A helical minibinder against YoeB

A phenylalanine on a target helix marked the middle of this site, with small and aliphatic side chains nearby and arginines on the flanks. The target was the putative mRNA interferase YoeB from Ferruginivarius sediminum, and the binder had 94 residues. All structures were modeled, so each binding effect is a prediction and none was measured.

Target sequence: MRRVEFSSVARRQLARVAKKRPELLSAVFESVADLRLDPFGGLNKPEPLRGSYQGYWSIRLNKKDRLVYTVADDSILVYSVEGHYNDH

Starting binder: MSKEKKERILKEAEELYESFKEFFKEAKEKHGGLTLEEIEKLEEEEEDEGDREAYEAIREALENGESVFEYLEDEEKDFAEAYEAYVESLEKSQ

The two are predicted to dock like this:
């Protein structure tokens, strides 16, 4: 089963999120559990990103936030868990 | 929803939480005693954007009178509380 790793950006976001938006942290826990089962499909309905983000995937955590990640043979790297990259 | 899915989510959440406990332990050991000047130097020298942002947040905490160790302990405590609240709420959803 793939292990899940977090980038420096994602780790900083998670620390802030735990303090100020704990409901988003809950969404992250549930999403990661589903990503390990199927990082390319399933209930999360992941979408591959295009253009300058080619090679990245995203899933929707809520109305405003997406989890952005990449998949390797033995791991999933979460790049970010906060923000909608086109609306800020 | 199902007991099997609930158990799988709890297991994944526990594994993530243990990974972050180790991360905070290492961060406190490596950085907890650093001064404002030392943190500023790390921030300036860091090439990774995410790590530089982490040093920036620590620098701001130091400027407001916290130690690096205190800042990191507060972050770890907030993460632990959020994890525990999630586990409790998931267990009650059955």
């Amino acid at each position: 089963m793939r292990r899940v790793e977090f980038s420096s950006v994602a780790r900083r976001q998670l620390a802030r999120v735990a303090k100020k938006r704990p409901e988003l942290l809950s969404a992250v826990f549930e999403s990661v559990a589903d990503l390990r089962l199927d990082p390319f499909g399933g209930l999360n309905k992941p979408e591959p990103l295009r253009g300058s983000y080619q090679g990245y995937w995203s899933i929707r955590l809520n109305k405003k936030d997406r989890l952005v990640y990449t998949v390797a043979d033995d791991s999933i790297l979460v790049y970010s868990v906060e923000g909608h990259y086109n609306d800020h | 929803m199902s007991k099997e899915k609930k158990e799988r989510i709890l297991k994944e959440a526990e594994e993530l939480y243990e990974s972050f406990k180790e991360f905070f332990k290492e961060a406190k050991e490596k950085h907890g005693g650093l001064t404002l000047e030392e943190i500023e130097k790390l921030e300036e020298e860091e090439e990774d954007e995410g790590d530089r942002e982490a040093y920036e947040a620590i620098r701001e905490a130091l400027e407001n009178g916290e130690s690096v160790f205190e800042y990191l302990e507060d972050e770890e405590k907030d993460f632990a509380e959020a994890y525990e609240a999630y586990v409790e709420s998931l267990e009650k959803s059955q």

The starting binder met the target mainly through helices 1 and 4. Each step applied one or more swaps to the best binder so far, called the parent sequence.

The first step was A82I, written below in the form A82->I, in helix 4, where the alanine had rested against target A18. The swap was predicted to be a setback. No reliable pose emerged, perhaps because a branched side chain needed more room than this close approach allowed.

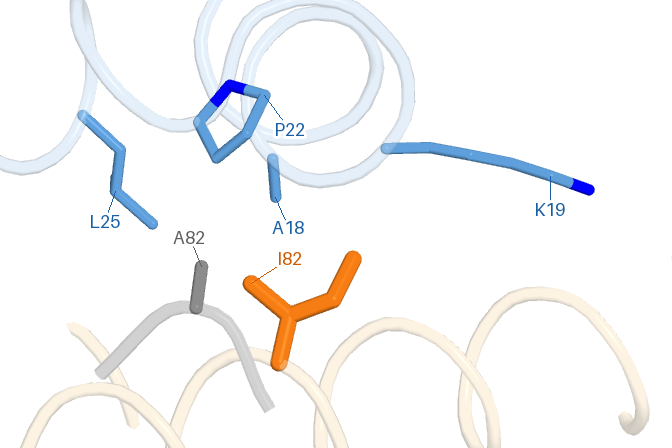
A82->I near target A18, K19, P22 and L25, with the old side chain gray, the new one orange and target residues blue. Each close-up shows one of several predicted models, with close polar atoms joined by dashes; the description keeps to bonds found in a majority of the models.

F20->Y changed a helix 1 ring that lay against target R11 and L14. The likely effect was that binding got neither stronger nor weaker. Tyrosine kept R11 and hydrogen-bonded to its backbone, but left L14, while binder Y86 lost its hydrogen bond to target E30. Gains and losses may have canceled.

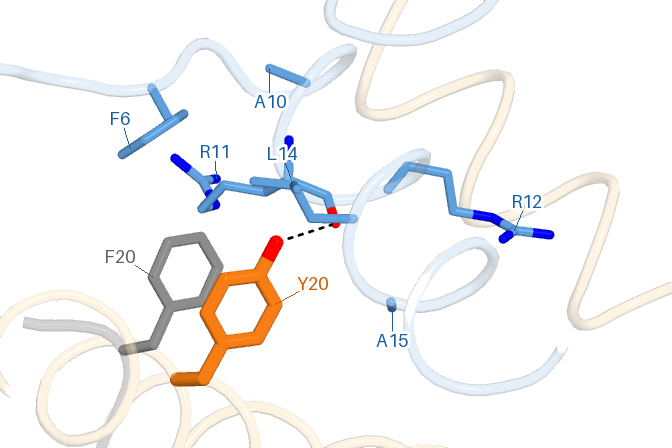
F20->Y near target F6, R11, L14 and A15.

Y83->W enlarged a helix 4 residue that only grazed target L25 and F29. Relative to the parent sequence, it gave a poorer predicted binder. The complex could not be modeled with confidence, possibly because the indole was too bulky here.

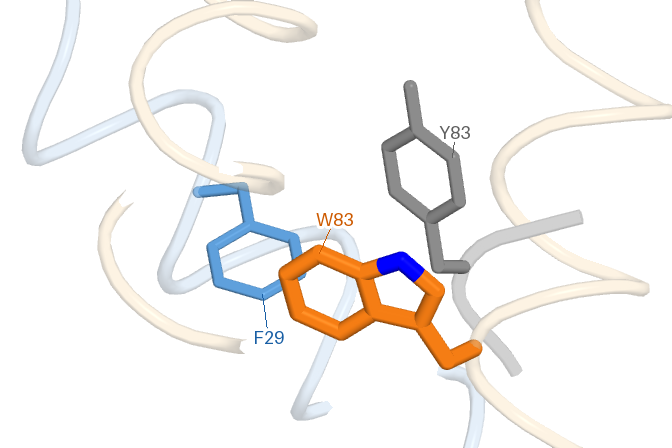
Y83->W beside target F29.

E12->K reversed a charge in helix 1, where the glutamate had packed against target A33 and R36 and formed a salt bridge with the latter. This was likely a major setback for binding, and no dependable pose was found. Lysine presumably turned attraction to R36 into repulsion.

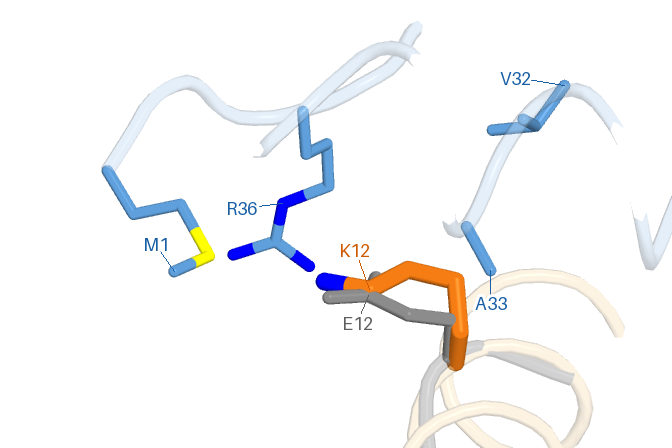
E12->K near target V32, A33 and R36.

F20->I removed the ring that touched target R11 and L14. The predicted effect was that binding stayed about the same. Isoleucine held only R11. Together with the tyrosine result, this suggested that the position tolerated different sizable side chains that reached R11.

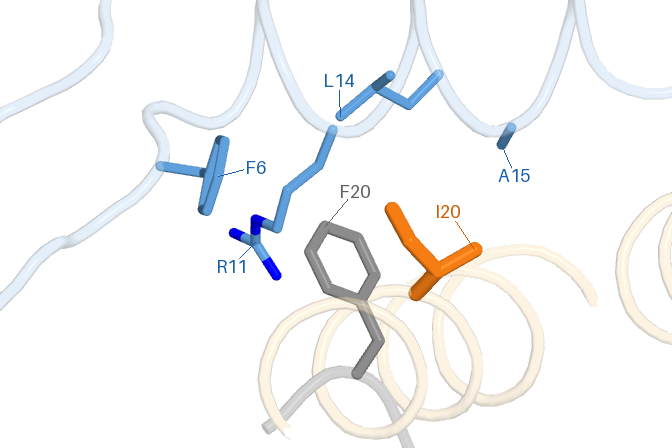
F20->I near target F6, R11, L14 and A15.

E75->A trimmed a helix 4 glutamate that just brushed target A15 and R16. Against the parent sequence, it made the binder poorer in the prediction. No trustworthy pose remained. The faint contacts did not explain this, though an acid near target R12 and R16 may have helped at longer range.

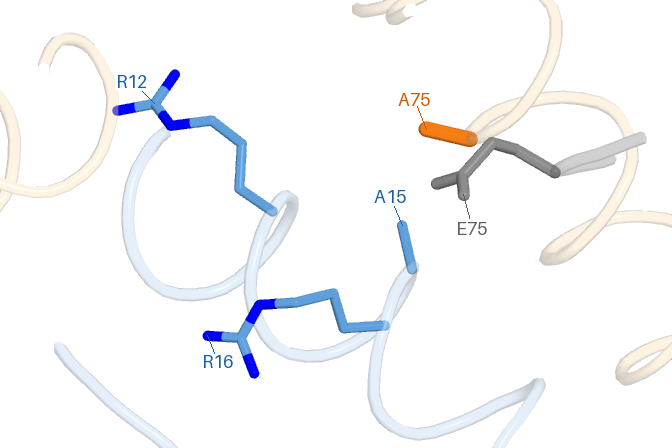
E75->A near target R12, A15 and R16.

F79->N replaced a helix 4 ring nestled among target L14, A18 and L25. It was expected to be a setback. The model settled on no clear pose, probably because a small polar amide could not cover this hydrophobic patch.

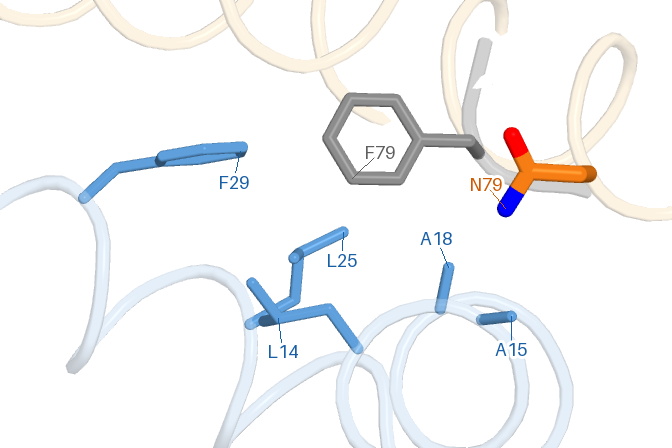
F79->N near target L14, A18, L25 and F29.

D51->N neutralized a helix 3 aspartate that had no consistent contact with the target. The computed effect was that binding got stronger. Asparagine lightly touched target V9 and R12, and binder E75 now packed against target A15. Such light contacts hardly explained the gain, but removing a charge from this acidic stretch may have helped it settle. The swap entered the parent sequence.

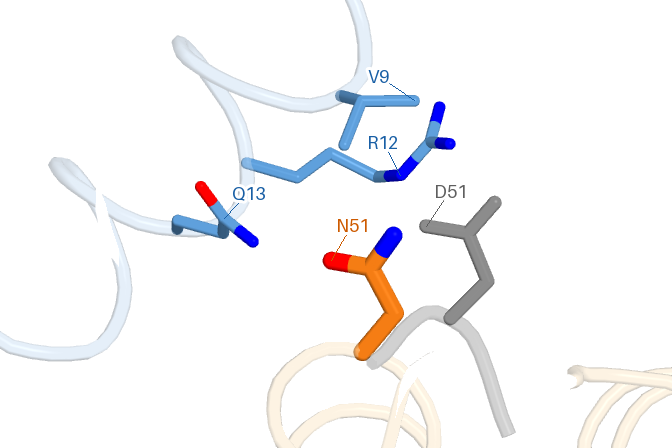
D51->N near target V9, R12 and Q13, with the old binder laid onto the new pose.

R8->A shortened a helix 1 arginine that leaned on target L37. Compared with the new parent sequence, the result was a poorer predicted binder. Alanine made no lasting contact, binder I9 came off target F29, and binder E53 lost both a salt bridge to target R16 and an unfavorable approach to target E82. The arginine's reach may have steadied the pose.

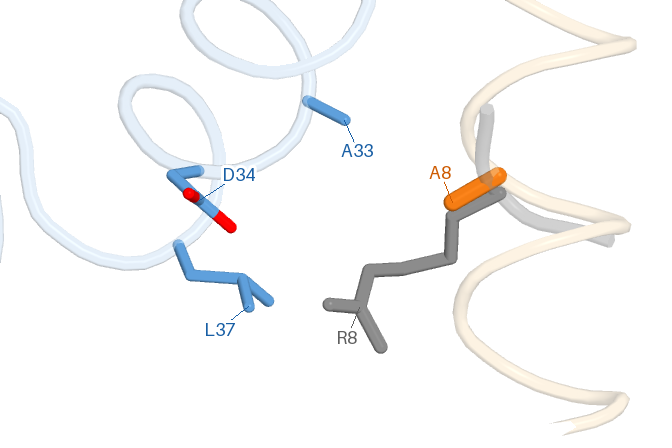
R8->A near target A33, D34 and L37.

R8->D/E15->D altered that same arginine on target L37, along with a helix 1 glutamate salt-bridged to target R36. The pair was predicted to be a severe setback and yielded no credible pose. An acid at position 8 may have repelled target D34, and a shorter one at 15 may have missed R36, but their shares could not be separated.

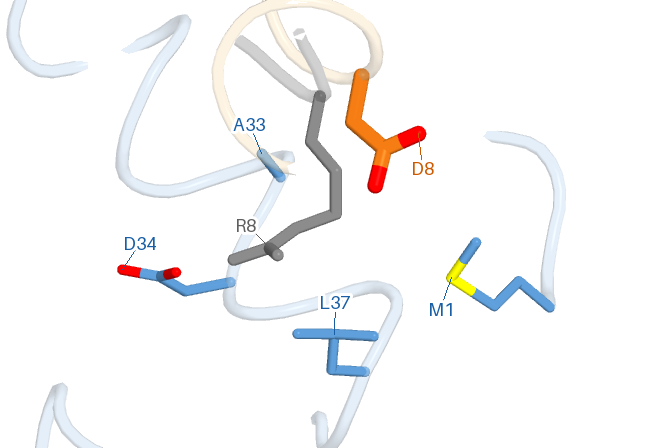
R8->D near target A33, D34 and L37.

E12->D shortened the glutamate that now packed against target V32, A33 and R36 and paired with R36's charge. The likely effect was that binding got weaker. Aspartate kept the salt bridge but none of the packing. Binder R8 also left target L37, and binder E53 moved away from target R16 and E82. A new salt bridge from binder D78 to target K19 apparently did not make up for the losses.

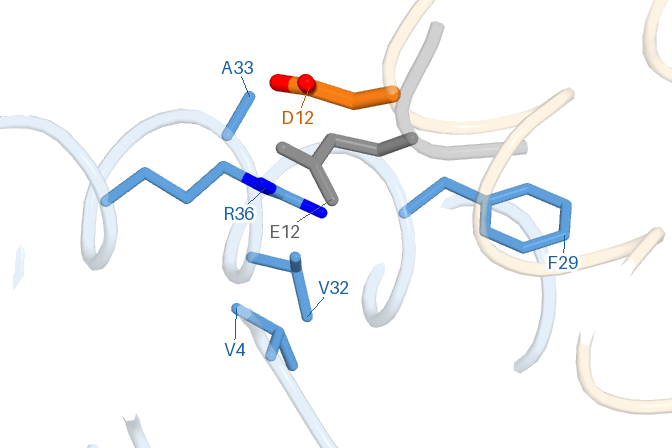
E12->D near target F29, V32, A33 and R36.

I9->L reshaped a helix 1 side chain lying on target F29 and E30. It made the binder a poorer match than the parent sequence, by prediction. Leucine touched target A33 instead. Binder A13 lost target F29, binder Y86 lost its hydrogen bond to target E30, and binder F20 traded target A15 for F6. The different branching may have nudged the helix out of place.

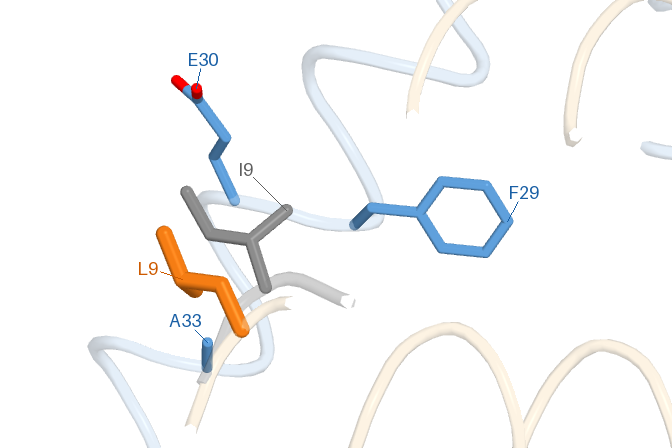
I9->L near target F29, E30 and A33.

I9->K/A13->M changed two helix 1 residues that both touched target F29, with I9 also reaching target E30. This was likely a large setback for binding, and no convincing pose formed. A charge beside the ring, crowding by methionine, or both could have been responsible.

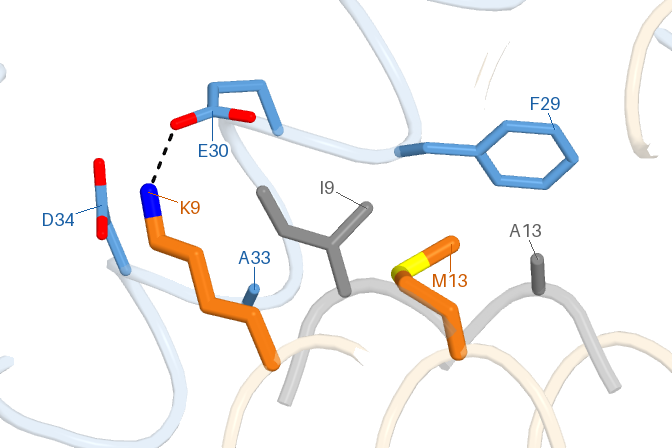
I9->K/A13->M near target F29, E30, A33 and D34.

K5->R/I9->V changed a helix 1 lysine salt-bridged to target D34 and the isoleucine on target F29 and E30. The predicted effect was that binding strengthened. Arginine kept the bridge, and valine held both contacts while adding target A33. Binder M1 gained target E30 and binder E75 formed a salt bridge with target R12, while binder F23 left that arginine and binder E53 drew away from target R16 and E82. A compact, beta-branched valine may have seated the helix better, but neither swap was tested alone. Both joined N51 in the parent sequence.

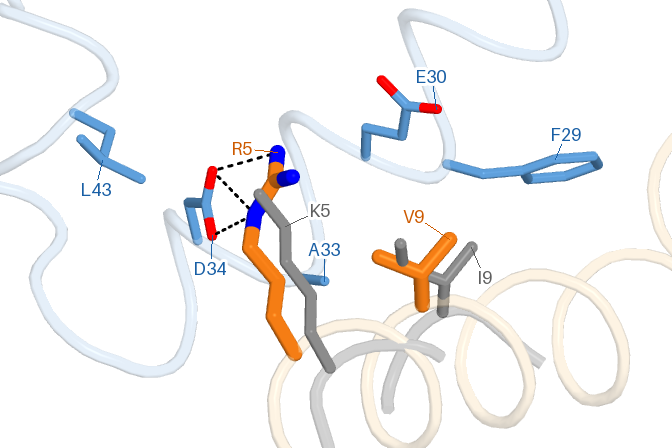
K5->R/I9->V near target F29, E30, A33, D34 and L43.

E75->L removed the acid that now paired with target R12. Relative to the parent sequence, it produced a poorer modeled binder. Leucine packed against target A15 and binder F23 regained target R12, but binder E53 again came close to the like charge of target E82. As with alanine, losing the negative charge seemed the likeliest cause.

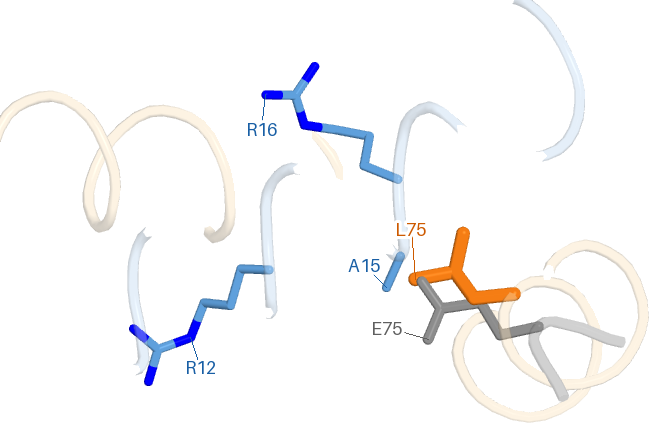
E75->L near target R12, A15 and R16.

E12->D was tried again in the updated parent sequence, where the glutamate still touched target V32 and A33 and bridged to R36. It was predicted to be a wash. This time aspartate kept packing against A33 and R36 as well as the bridge, although binder V9 lost target F29. The retained packing may explain the difference from the earlier attempt. Glutamate stayed.

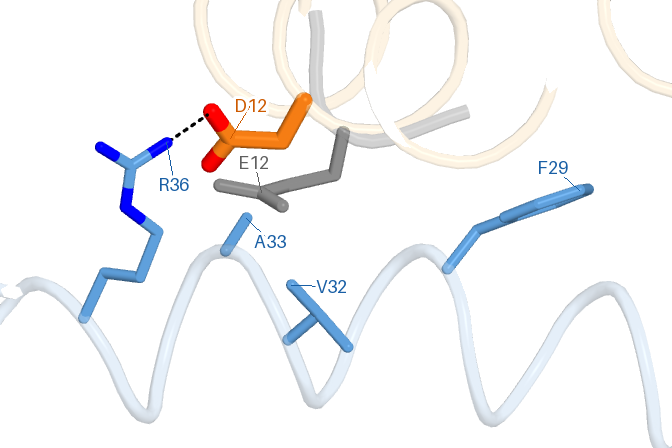
E12->D near target F29, V32, A33 and R36.

M1->E/Y83->F replaced the N-terminal methionine, which lay on target E30, and the tyrosine skimming target F29. The expected effect was that binding got much weaker. Phenylalanine packed against F29, but glutamate found no stable partner. Binder R8 lost a hydrogen bond to the backbone of target A33 and a salt bridge to target D34, and binder E75 lost its bridge to target R12. Repulsion between the new acid and target E30 was plausible, though the swaps were not separated.

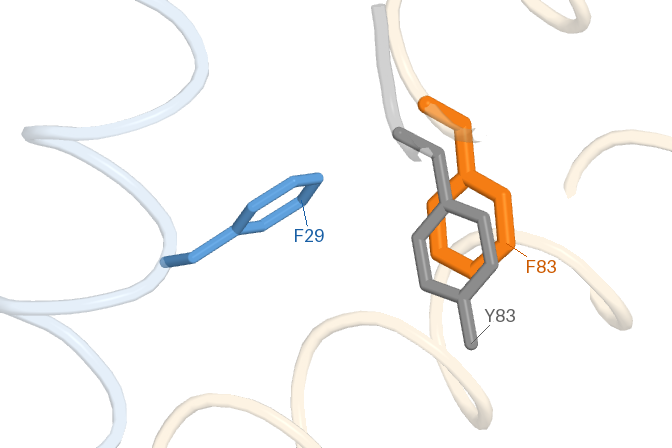
Y83->F beside target F29.

F24->Y added a hydroxyl to a helix 1 ring with no regular target contact. Compared with the parent sequence, it gave a better predicted binder. Tyrosine only grazed target A15, and binder F79 lost target L14, so the contacts left the gain unexplained. The swap was kept.

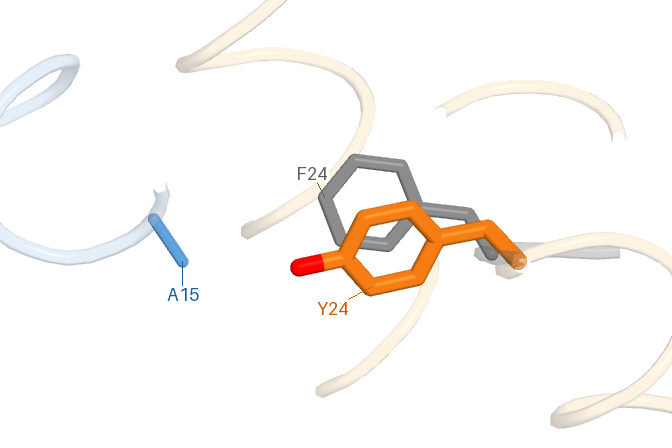
F24->Y beside target A15.

The best design overall carried K5->R/I9->V/F24->Y/D51->N. It was predicted to bind far better than the start, with a confidently modeled interface.

Final binder: MSKERKERVLKEAEELYESFKEFYKEAKEKHGGLTLEEIEKLEEEEEDEGNREAYEAIREALENGESVFEYLEDEEKDFAEAYEAYVESLEKSQ

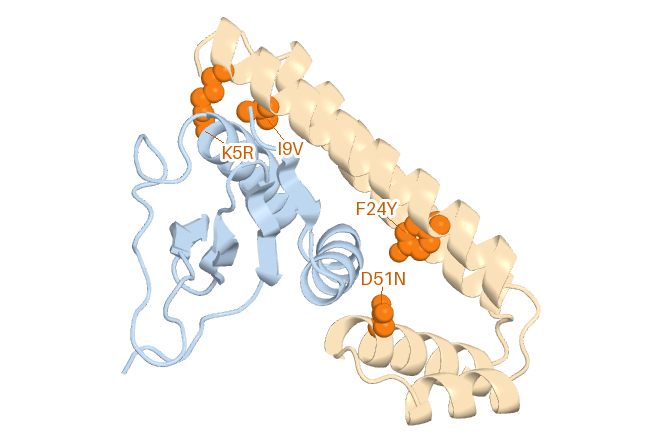
The final complex, with the target pale blue, the binder pale orange and side chains that differ from the start as orange spheres.

The predictions favored a hydrophobic center bordered by matched charges. Binder V9, A13, L16 and Y86 covered target F29, with Y86 also hydrogen-bonding to target E30. Binder F79 and the small A82 sat against target A18, and F79 also reached target L25. Binder position 20 accepted phenylalanine, tyrosine or isoleucine against target R11. Around this center, the models favored binder acids at 12 and 15 for target R36 and at 75 for target R12, and long basic side chains at 5 and 8 for target D34. At the margins they preferred binder N51 and Y24, for unclear reasons.

They disfavored extra bulk at binder positions 82 and 83, leucine at 9, a small polar residue at 79, truncation at 8, loss of the acid at 75 and, especially, a positive charge at 12. Aspartate at 12 was at best equal to glutamate. Acids at binder positions 1 and 8, lysine at 9 and methionine at 13 were also suspect, though each was seen only alongside another swap.